Design review: a two-helix minibinder against the Brevibacillus double zinc ribbon

The target is a double zinc ribbon protein from Brevibacillus; the sequence used may be one domain of a longer protein.

Target sequence: MSFFDKMKKGVSDAGSKAKTLVEVNKFRLNIQSLEAEIQDRYKRIGQSVFQSTSDELGAEPAIDQKEKVVVLTLCQEIRARQQEIVELNKKILELNNQKSCDKCGRLNQTEVRFCSDCGHEFIQVVTIDVVAAQTATESDVISCWKCHEPLGQSVRFCGKCGTARP

The site lies on helices near the start of the chain, from Phe3 to Glu35, well before the cysteines that give the protein its name. One end is greasy, with Phe3, Phe4, Met7 and Val11. The middle is lined with small residues, Gly10, Ala14, Gly15 and Ala18, beside Lys17 and Lys19. Beyond Leu21 and Val22 the surface becomes mixed, with Asn25, Lys26, Arg28, Leu29 and Gln32.

The binder is a 77-residue minibinder.

Starting sequence: NKEIIRESLKDLRAITRILKGMLRAAIKKKEELEEEGDEDDEDEAEMIEELIAALQGYIEELEELMEPLEIRLRQLQ

Structure prediction before any mutation:
């Protein structure tokens, strides 16, 4: 592999990583903007309700029909923005090849079956593996005591079978 | 919120430093090829120019993204 081939590969690898980071952080900026818009709408709802409870003649607080429509419109805008945030977070997880555990919220790689932190089983589509034969060399790789899957040193649970590490 | 922006900037600055190091190495190689003046290096000169352009593009995009994040961080102080 020539010097230029090695440099080209290095630039490509770093460039690909840079593009992913750029895209993820553009989504994070959008999420922050949406969160600010939601907070603005909460404030406007609160102001509308508070002003409706101001008493000049000691009346019971009442929101008139016109103000109810304004408040309901603000609520709909909040819900739309919350949904946009959900979709942006999904795109970020996809870019990072991750999923969150339904039980503990810990991020895991998409292909694992069990959360490495709490052992919760993910619901996933079963794939049929081709049997890979061959030539075992002796290895001192740390493996799951139950299913013999190679494990990272810091995992608490096997991502394949869910068995706790001793 | 403020911590997320700091972590984002940390990651973006780290990859930008790596890309700038690669750019400097590519520019140095280009200067070496120009000093040799060898016409046999024409393919290498074209390749290095493409790498320089790609690196400059990545760096520019990263720096354009970092600016609004830095402004946002100052606003949260």
């Amino acid at each position: 592999m020539s010097f230029f081939d090695k440099m080209k590969k290095g630039v490509s690898d770093a460039g690909s990583k840079a593009k992913t980071l750029v895209e993820v952080n553009k989504f994070r900026l959008n999420i922050q903007s949406l969160e600010a818009e939601i907070q603005d709408r909460y404030k406007r709802i609160g102001q509308s309700v508070f002003q409706s409870t101001s008493d000049e003649l000691g009346a019971e607080p009442a929101i008139d029909q016109k103000e109810k429509v304004v408040v309901l419109t603000l609520c709909q805008e909040i819900r739309a923005r919350q949904q946009e945030i959900v979709e942006l977070n999904k795109k970020i997880l996809e870019l990072n090849n991750q999923k969150s555990c339904d039980k503990c919220g810990r991020l895991n790689q998409t292909e694992v079956r069990f959360c490495s932190d709490c052992g919760h089983e993910f619901i996933q589509v079963v794939t049929i593996d081709v049997v890979a034969a061959q030539t075992a060399t002796e290895s001192d790789v740390i493996s799951c005591w139950k299913c013999h899957e190679p494990l990272g040193q810091s995992v608490r649970f096997c991502g394949k079978c869910g068995t706790a590490r001793p | 919120n403020k911590e997320i922006i700091r972590e984002s900037l940390k990651d973006l600055r780290a990859i930008t430093r790596i890309l700038k190091g690669m750019l400097r190495a590519a520019i140095k190689k280009k200067e070496e090829l120009e000093e040799e003046g060898d016409e046999d290096d024409e393919d290498e000169a074209e390749m290095i120019e493409e790498l320089i352009a790609a690196l400059q593009g990545y760096i520019e995009e990263l720096e354009e993204l970092m600016e609004p994040l830095e402004i946002r961080l100052r606003q949260l102080q």

Both of its long helices touched the target. On helix 1, Ile15 and Met22 lay over the small middle residues, while Ser8 hydrogen-bonded to the target's Asn25 and Arg28. On helix 2, Met47 and Ile48 met Phe4, Leu51 and Leu55 met Val11, and Leu62, Leu65 and Leu69 ran along Val22 to Leu29. Every structure and every change in binding described here was calculated by a model; none was observed in an experiment. Each design was compared with the incumbent, the best design up to that point.

1. The first design carried I15W and M22H, both on helix 1, and was a far poorer predicted binder than the incumbent, which stayed in place. The binder's Ile15 had sat against the target's Ala14, Ala18 and Leu21, and Met22 against Gly10, Val11 and Ala14. The model could not place either new side chain with confidence. Tryptophan is much bulkier than isoleucine and may not have fitted there, but the pair was not separated.

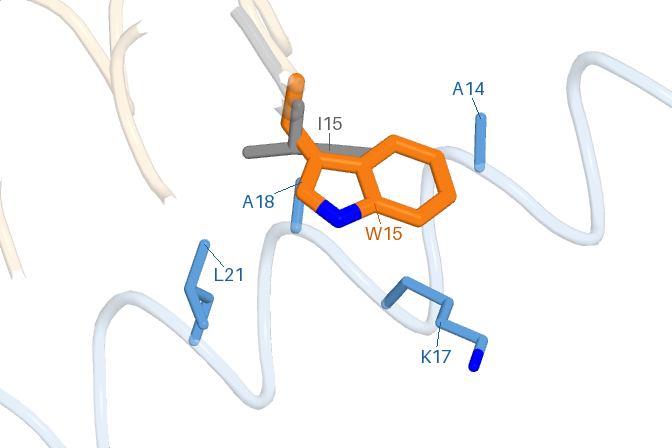
I15W on the binder, with the old side chain in gray, the new one in orange and the target's Ala14, Lys17, Ala18 and Leu21 in blue. The close-ups each come from a single predicted structure, whose polar contacts are dashed; the discussion ignores those that don't recur across predictions.

2. I4M and I15H, again on helix 1, brought a clear predicted gain, and this design became the incumbent. The new His15 side chain hydrogen-bonded to the backbone of the target's Ala14, kept the contacts with Ala14, Ala18 and Leu21, and added Lys17. Met4 settled on Arg28, which Ile4 had only grazed. Some contacts from Leu12, Tyr58 and Glu61 were lost. Histidine's polarity probably helped, since isoleucine's side chain cannot hydrogen-bond, though I4M may have contributed.

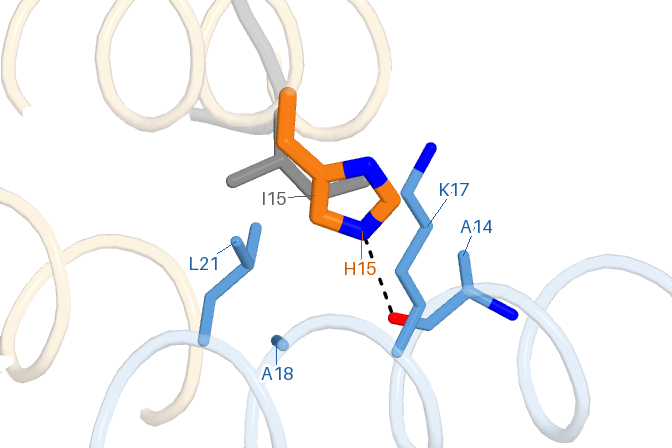
I15H on the binder, beside the target's Ala14, Lys17, Ala18 and Leu21.

3. I5A, L12N and L51A together scored level with the incumbent in the model, so none was kept. In the incumbent, the binder's Ile5 only brushed the target's Gln32, and Leu12 only brushed Leu21 and Asn25; their replacements did the same. On helix 2, Ala51 kept Met7 but gave up Lys8 and Val11, while Leu62 picked up Leu21 and Val22. Positions with such light contact may simply have had little to lose.

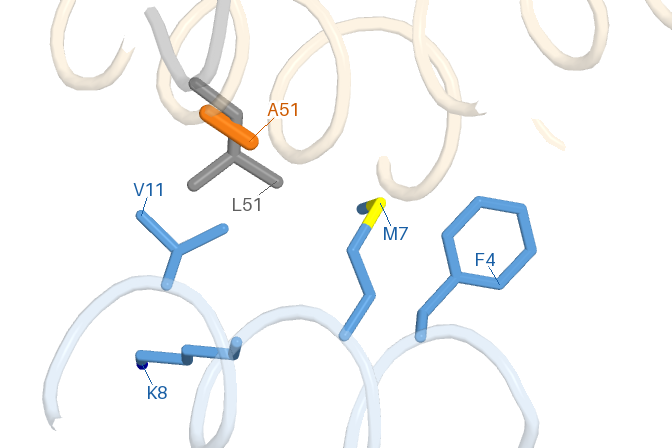
L51A on the binder, beside the target's Phe4, Met7, Lys8 and Val11.

4. With E61H, L65M and L69A, all on helix 2, the predicted change was again negligible, and the incumbent stood. The binder's His61 rested on the target's Val22, which Glu61 had just touched, and Met65 added Lys26 to Val22 and Asn25. Ala69 kept only faint contact with Asn25 and Leu29, and Ser8 lost its hydrogen bond to Asn25. Alanine's small size probably explains the weaker contact at 69, which gains elsewhere may have offset.

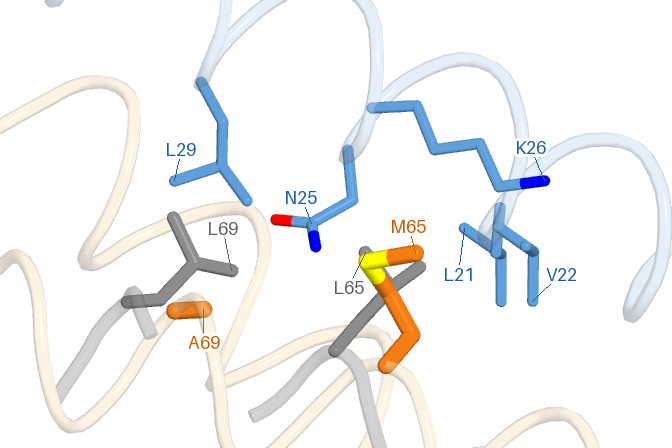
L65M and L69A on the binder, beside the target's Leu21, Val22, Asn25, Lys26 and Leu29.

5. I5M, E61Y and L69A gave a large predicted loss, and the incumbent was retained. Yet two of the new side chains reached further: the binder's Met5 lay on the target's Arg28, Leu29 and Gln32, and Tyr61 on Lys19 and Val22. Ala69 barely met Leu29, Pro68 came away from Leu29, and Arg72 lost its hydrogen bond to Gln32. L69A had just appeared in a design that held level, so it seems an unlikely sole cause. The contacts do not account for so large a drop.

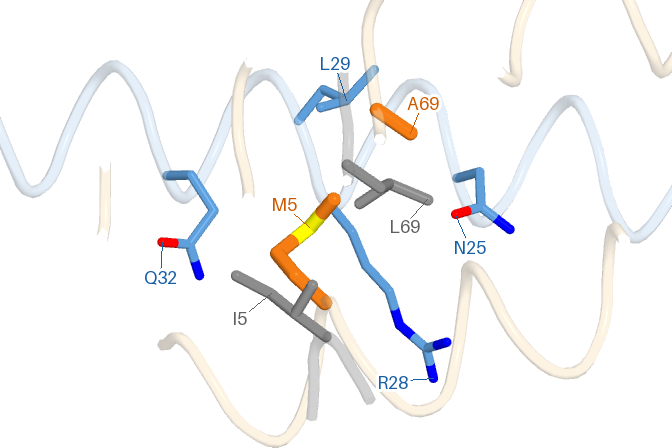
I5M and L69A on the binder, beside the target's Asn25, Arg28, Leu29 and Gln32.

6. E44Q, I48K and Y58R, all on helix 2, made a design that scored far below the incumbent in the model and was dropped. Previously the binder's Ile48 had lain on the target's Phe4, with Glu44 at its edge, and Tyr58 had covered Gly15 and Ala18. None of the three new residues had a trustworthy modelled position. Lysine puts a charge where an apolar side chain had faced Phe4, a plausible cost, though the other two mutations cannot be excluded.

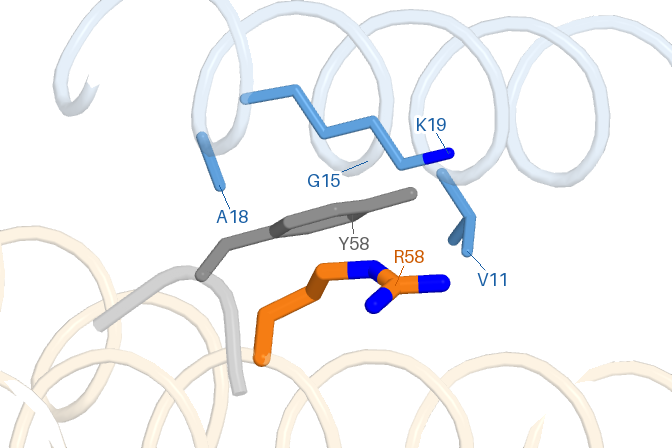
Y58R on the binder, beside the target's Val11, Gly15, Ala18 and Lys19.

7. The next design combined L51G, L65V and R72L on helix 2; it was a better predicted binder and became the new incumbent. The binder's Gly51 kept only a trace of contact with the target's Val11, where Leu51 had covered Met7, Lys8 and Val11. Val65 held on to Val22 and Asn25, and Leu72 lay against Gln32 instead of hydrogen-bonding to it. Leu12 now sat firmly on Leu21 and Asn25, and Leu62 on Val22. Smaller side chains at 51 and 65 may have let neighbors settle closer, but no single mutation was isolated.

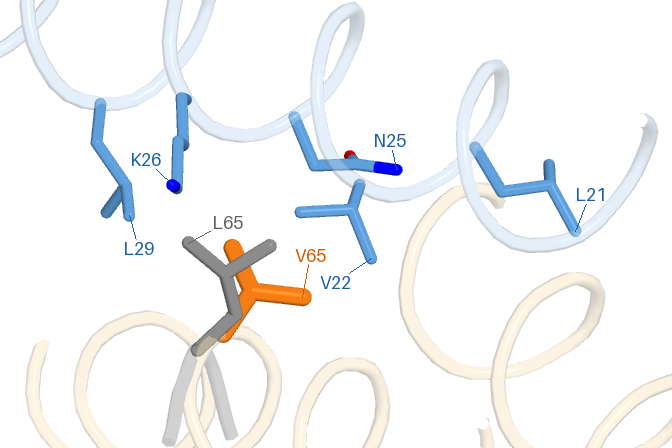
L65V on the binder, beside the target's Leu21, Val22, Asn25, Lys26 and Leu29.

8. L12A, L55M and P68H left the design a poorer predicted binder by a plain margin, so the incumbent remained. The binder's Met55 still covered the target's Val11, and His68 still met Leu29, which Leu72 now touched as well. The visible loss was on helix 1, where Ala12 had no lasting contact in place of Leu12's hold on Leu21 and Asn25. Alanine is probably too short to fill that space, although the other two mutations were present too.

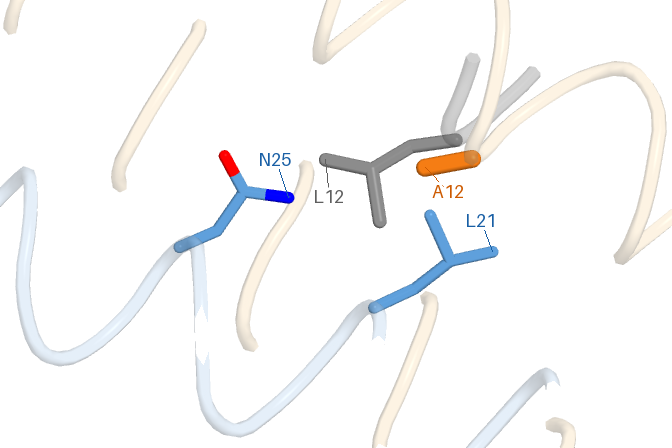
L12A on the binder, beside the target's Leu21 and Asn25.

9. L12N, I48K and L69N produced a severe predicted loss, and nothing was carried forward. In the incumbent, all three were apolar contacts: the binder's Leu12 with the target's Leu21 and Asn25, Ile48 with Phe4 and Met7, and Leu69 with Asn25 and Leu29. The model gave no reliable placement for the replacements. Putting polar or charged groups against greasy residues is a likely reason. L12N had been harmless in an earlier mixture, but there Leu12 had hardly touched the target.

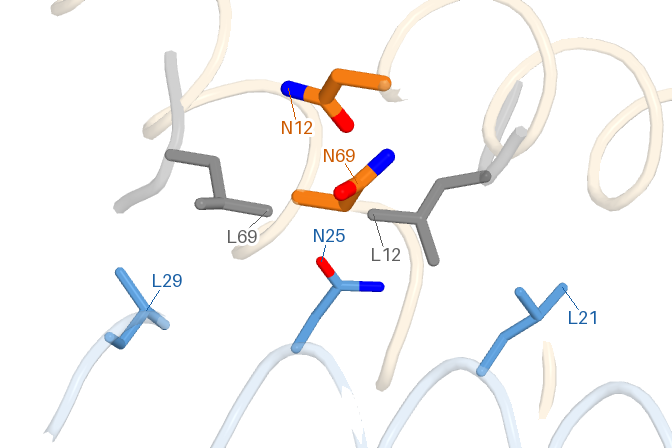
L12N and L69N on the binder, laid onto the earlier design's pose, beside the target's Leu21, Asn25 and Leu29.

10. M47L, Y58R and L69A, on helix 2, made a far poorer predicted binder, and the incumbent held. The binder's Leu47 slipped from the target's Phe4 to a light touch on Met7, and Ala69 kept only a trace of Leu29. Arg58 actually gained contact, covering Ala18 as well as Gly15. Its positive charge may still be unwelcome near Lys17 and Lys19, but the three mutations arrived together.

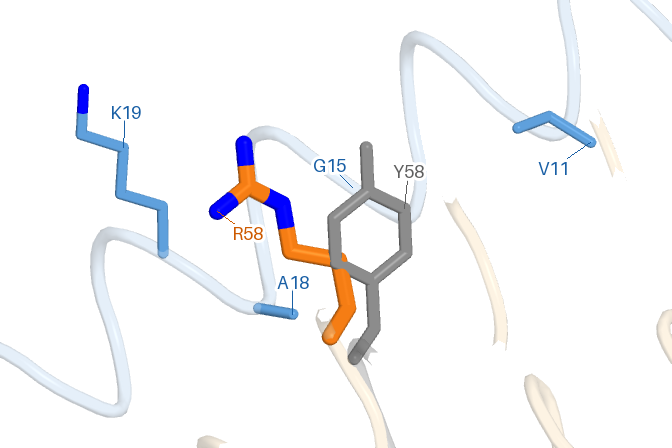
Y58R on the binder, beside the target's Val11, Gly15, Ala18 and Lys19.

11. For L12W on helix 1 with L69V on helix 2, the model forecast another large loss, and the incumbent was unchanged. The binder's Leu12 had rested on the target's Leu21 and Asn25, and Leu69 on Asn25 and Leu29; neither replacement could be placed with confidence. Tryptophan may be too large for the space leucine filled, while valine is shorter than leucine. The result does not say which mattered more.

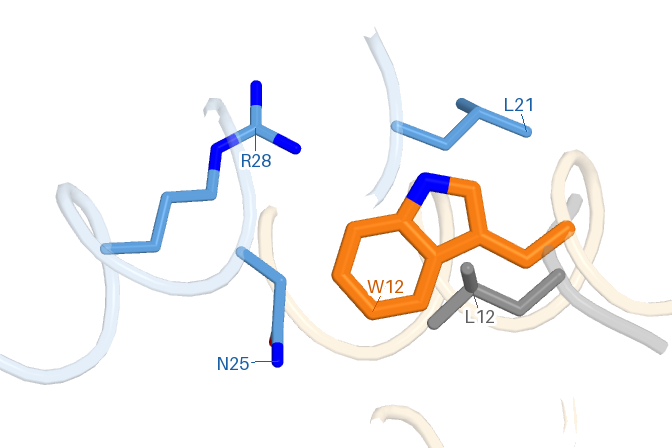
L12W on the binder, beside the target's Leu21, Asn25 and Arg28.

12. N1I, Y58H and E61I together scored far below the incumbent by prediction and were discarded. The binder's Asn1 had hydrogen-bonded to the target's Glu35, Tyr58 had covered Gly15, and Glu61 had skimmed Lys19 and Val22. No dependable new contacts could be read from the model. Isoleucine's side chain cannot replace the hydrogen bond to Glu35, which may be part of the cost, with the shares of the other two unknown.

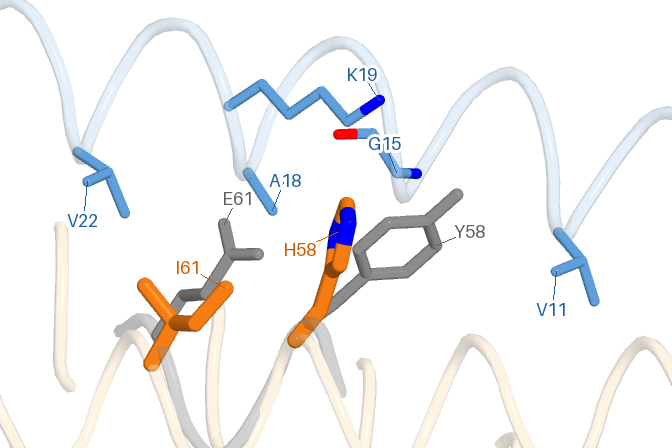
Y58H and E61I on the binder, laid onto the earlier design's pose, beside the target's Val11, Gly15, Ala18, Lys19 and Val22.

13. P68M and L72R, near the end of helix 2, made no real predicted difference, so the incumbent stayed. The binder's Met68 covered the target's Leu29 just as Pro68 had. Arg72, the residue present at the start, hydrogen-bonded to Gln32 and also lay on Leu29, whereas Leu72 had only rested on Gln32. Leu12 lost Asn25 while Val65 gained Lys26. Gln32 can probably accept either a polar or an apolar partner.

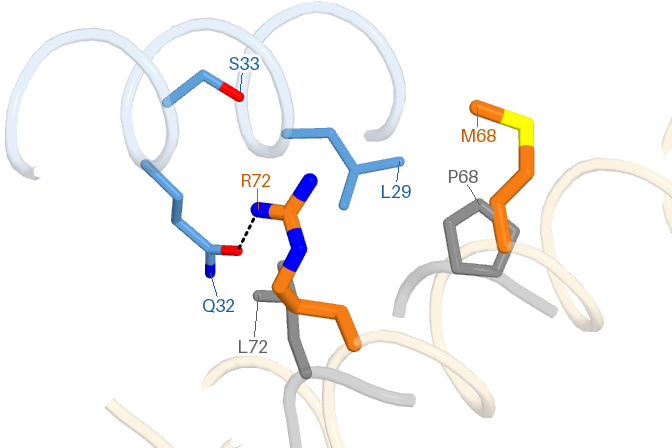
P68M and L72R on the binder, beside the target's Leu29, Gln32 and Ser33.

14. L12R, A26L and L69M formed a much poorer predicted binder, and the incumbent was kept. The binder's Leu12 had held the target's Leu21 and Asn25, Ala26 had just reached Met7, and Leu69 had covered Asn25 and Leu29. The new side chains had no confident positions. Arginine brings a charge to a place where leucine had met Leu21, a reasonable suspect, but the larger Leu26 and the altered residue 69 could also have contributed.

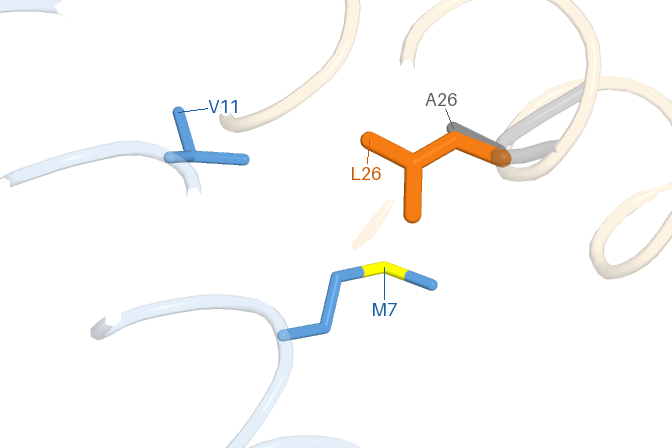
A26L on the binder, laid onto the earlier design's pose, beside the target's Met7 and Val11.

15. L12M and L69H came out even with the incumbent in the predictions and were not adopted. The binder's Met12 kept the target's Asn25 but let go of Leu21. His69 retained both Asn25 and Leu29, and Val65 added Lys26. Methionine is apolar and close to leucine in size, which may be why this swap at 12 was tolerated.

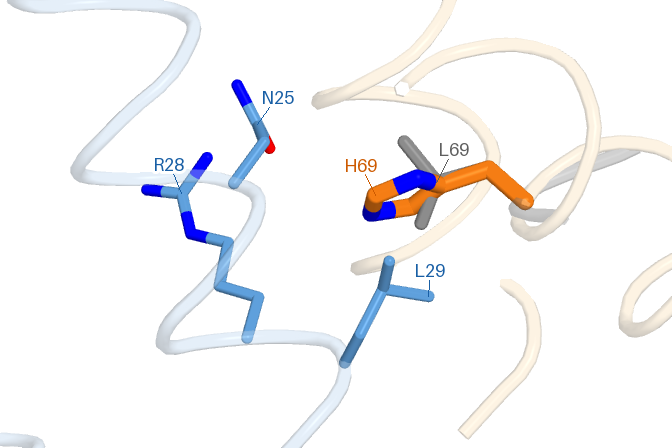
L69H on the binder, beside the target's Asn25, Arg28 and Leu29.

16. The last design, with M47I and L69Y on helix 2, was also a predicted tie, and the incumbent was not replaced. The binder's Tyr69 hydrogen-bonded to the target's Asn25, including its backbone, and still covered Asn25 and Leu29. Ile47 moved from Phe4 to Lys8. Elsewhere Met4 and Ser8 lost their contacts with Arg28, and Leu72 left Gln32. Those losses may have cancelled what tyrosine's added polarity brought.

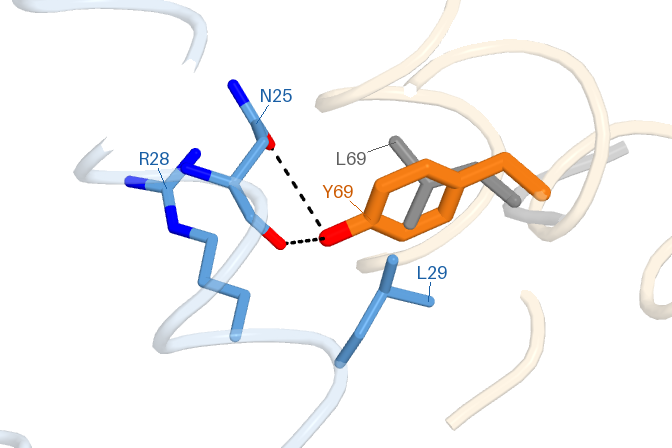
L69Y on the binder, beside the target's Asn25, Arg28 and Leu29.

The best design was therefore the one from paragraph 7, carrying I4M, I15H, L51G, L65V and R72L. It is a far better predicted binder than the starting design, and its modelled interface is confident.

Final sequence: NKEMIRESLKDLRAHTRILKGMLRAAIKKKEELEEEGDEDDEDEAEMIEEGIAALQGYIEELEEVMEPLEILLRQLQ

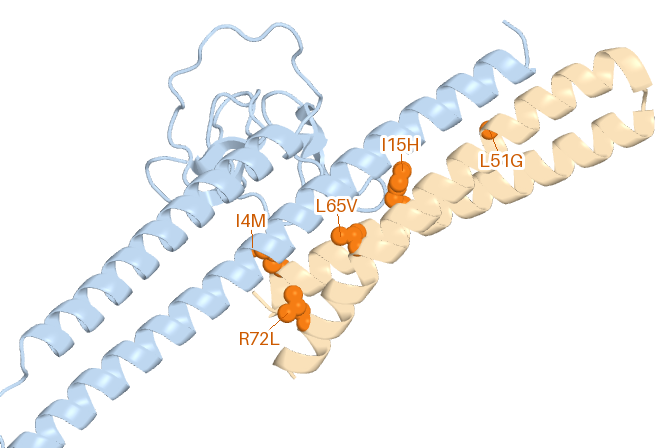
The whole final complex, with the target in pale blue, the binder in pale orange and the side chains that differ from the start as orange spheres.

What this target wants, as far as the predictions go, is an apolar binder surface with a few well-placed polar groups. On helix 1, they favor histidine at 15, where it can hydrogen-bond to the backbone of the target's Ala14 and still lie among small residues. Position 12 favors leucine, with methionine an apparent equal; alanine, tryptophan, arginine and, once Leu12 was firmly seated, asparagine all came in designs that lost. Met22 over Gly10, Val11 and Ala14, and Asn1 bonded to Glu35, look worth keeping, though each was tested only once and in company.

On helix 2, the predictions favor keeping Ile48 against Phe4 and Met7, and Tyr58 over Gly15. Lysine at 48 and arginine or histidine at 58 appeared only in designs that fell far behind, always with other mutations. Position 69 suits leucine, histidine or tyrosine beside Asn25 and Leu29; alanine gave mixed results, and asparagine, valine and methionine appeared only in losing combinations. A small residue at 51 and valine at 65 are compatible with the best design, while 72 seems to accept leucine or arginine.

The main things to avoid are charge against the greasy patches, tryptophan at 12 or 15, and the assumption that more contact means stronger predicted binding. Because every design changed at least two residues, single mutations at 12, 15, 58 and 69 would be the most useful next test.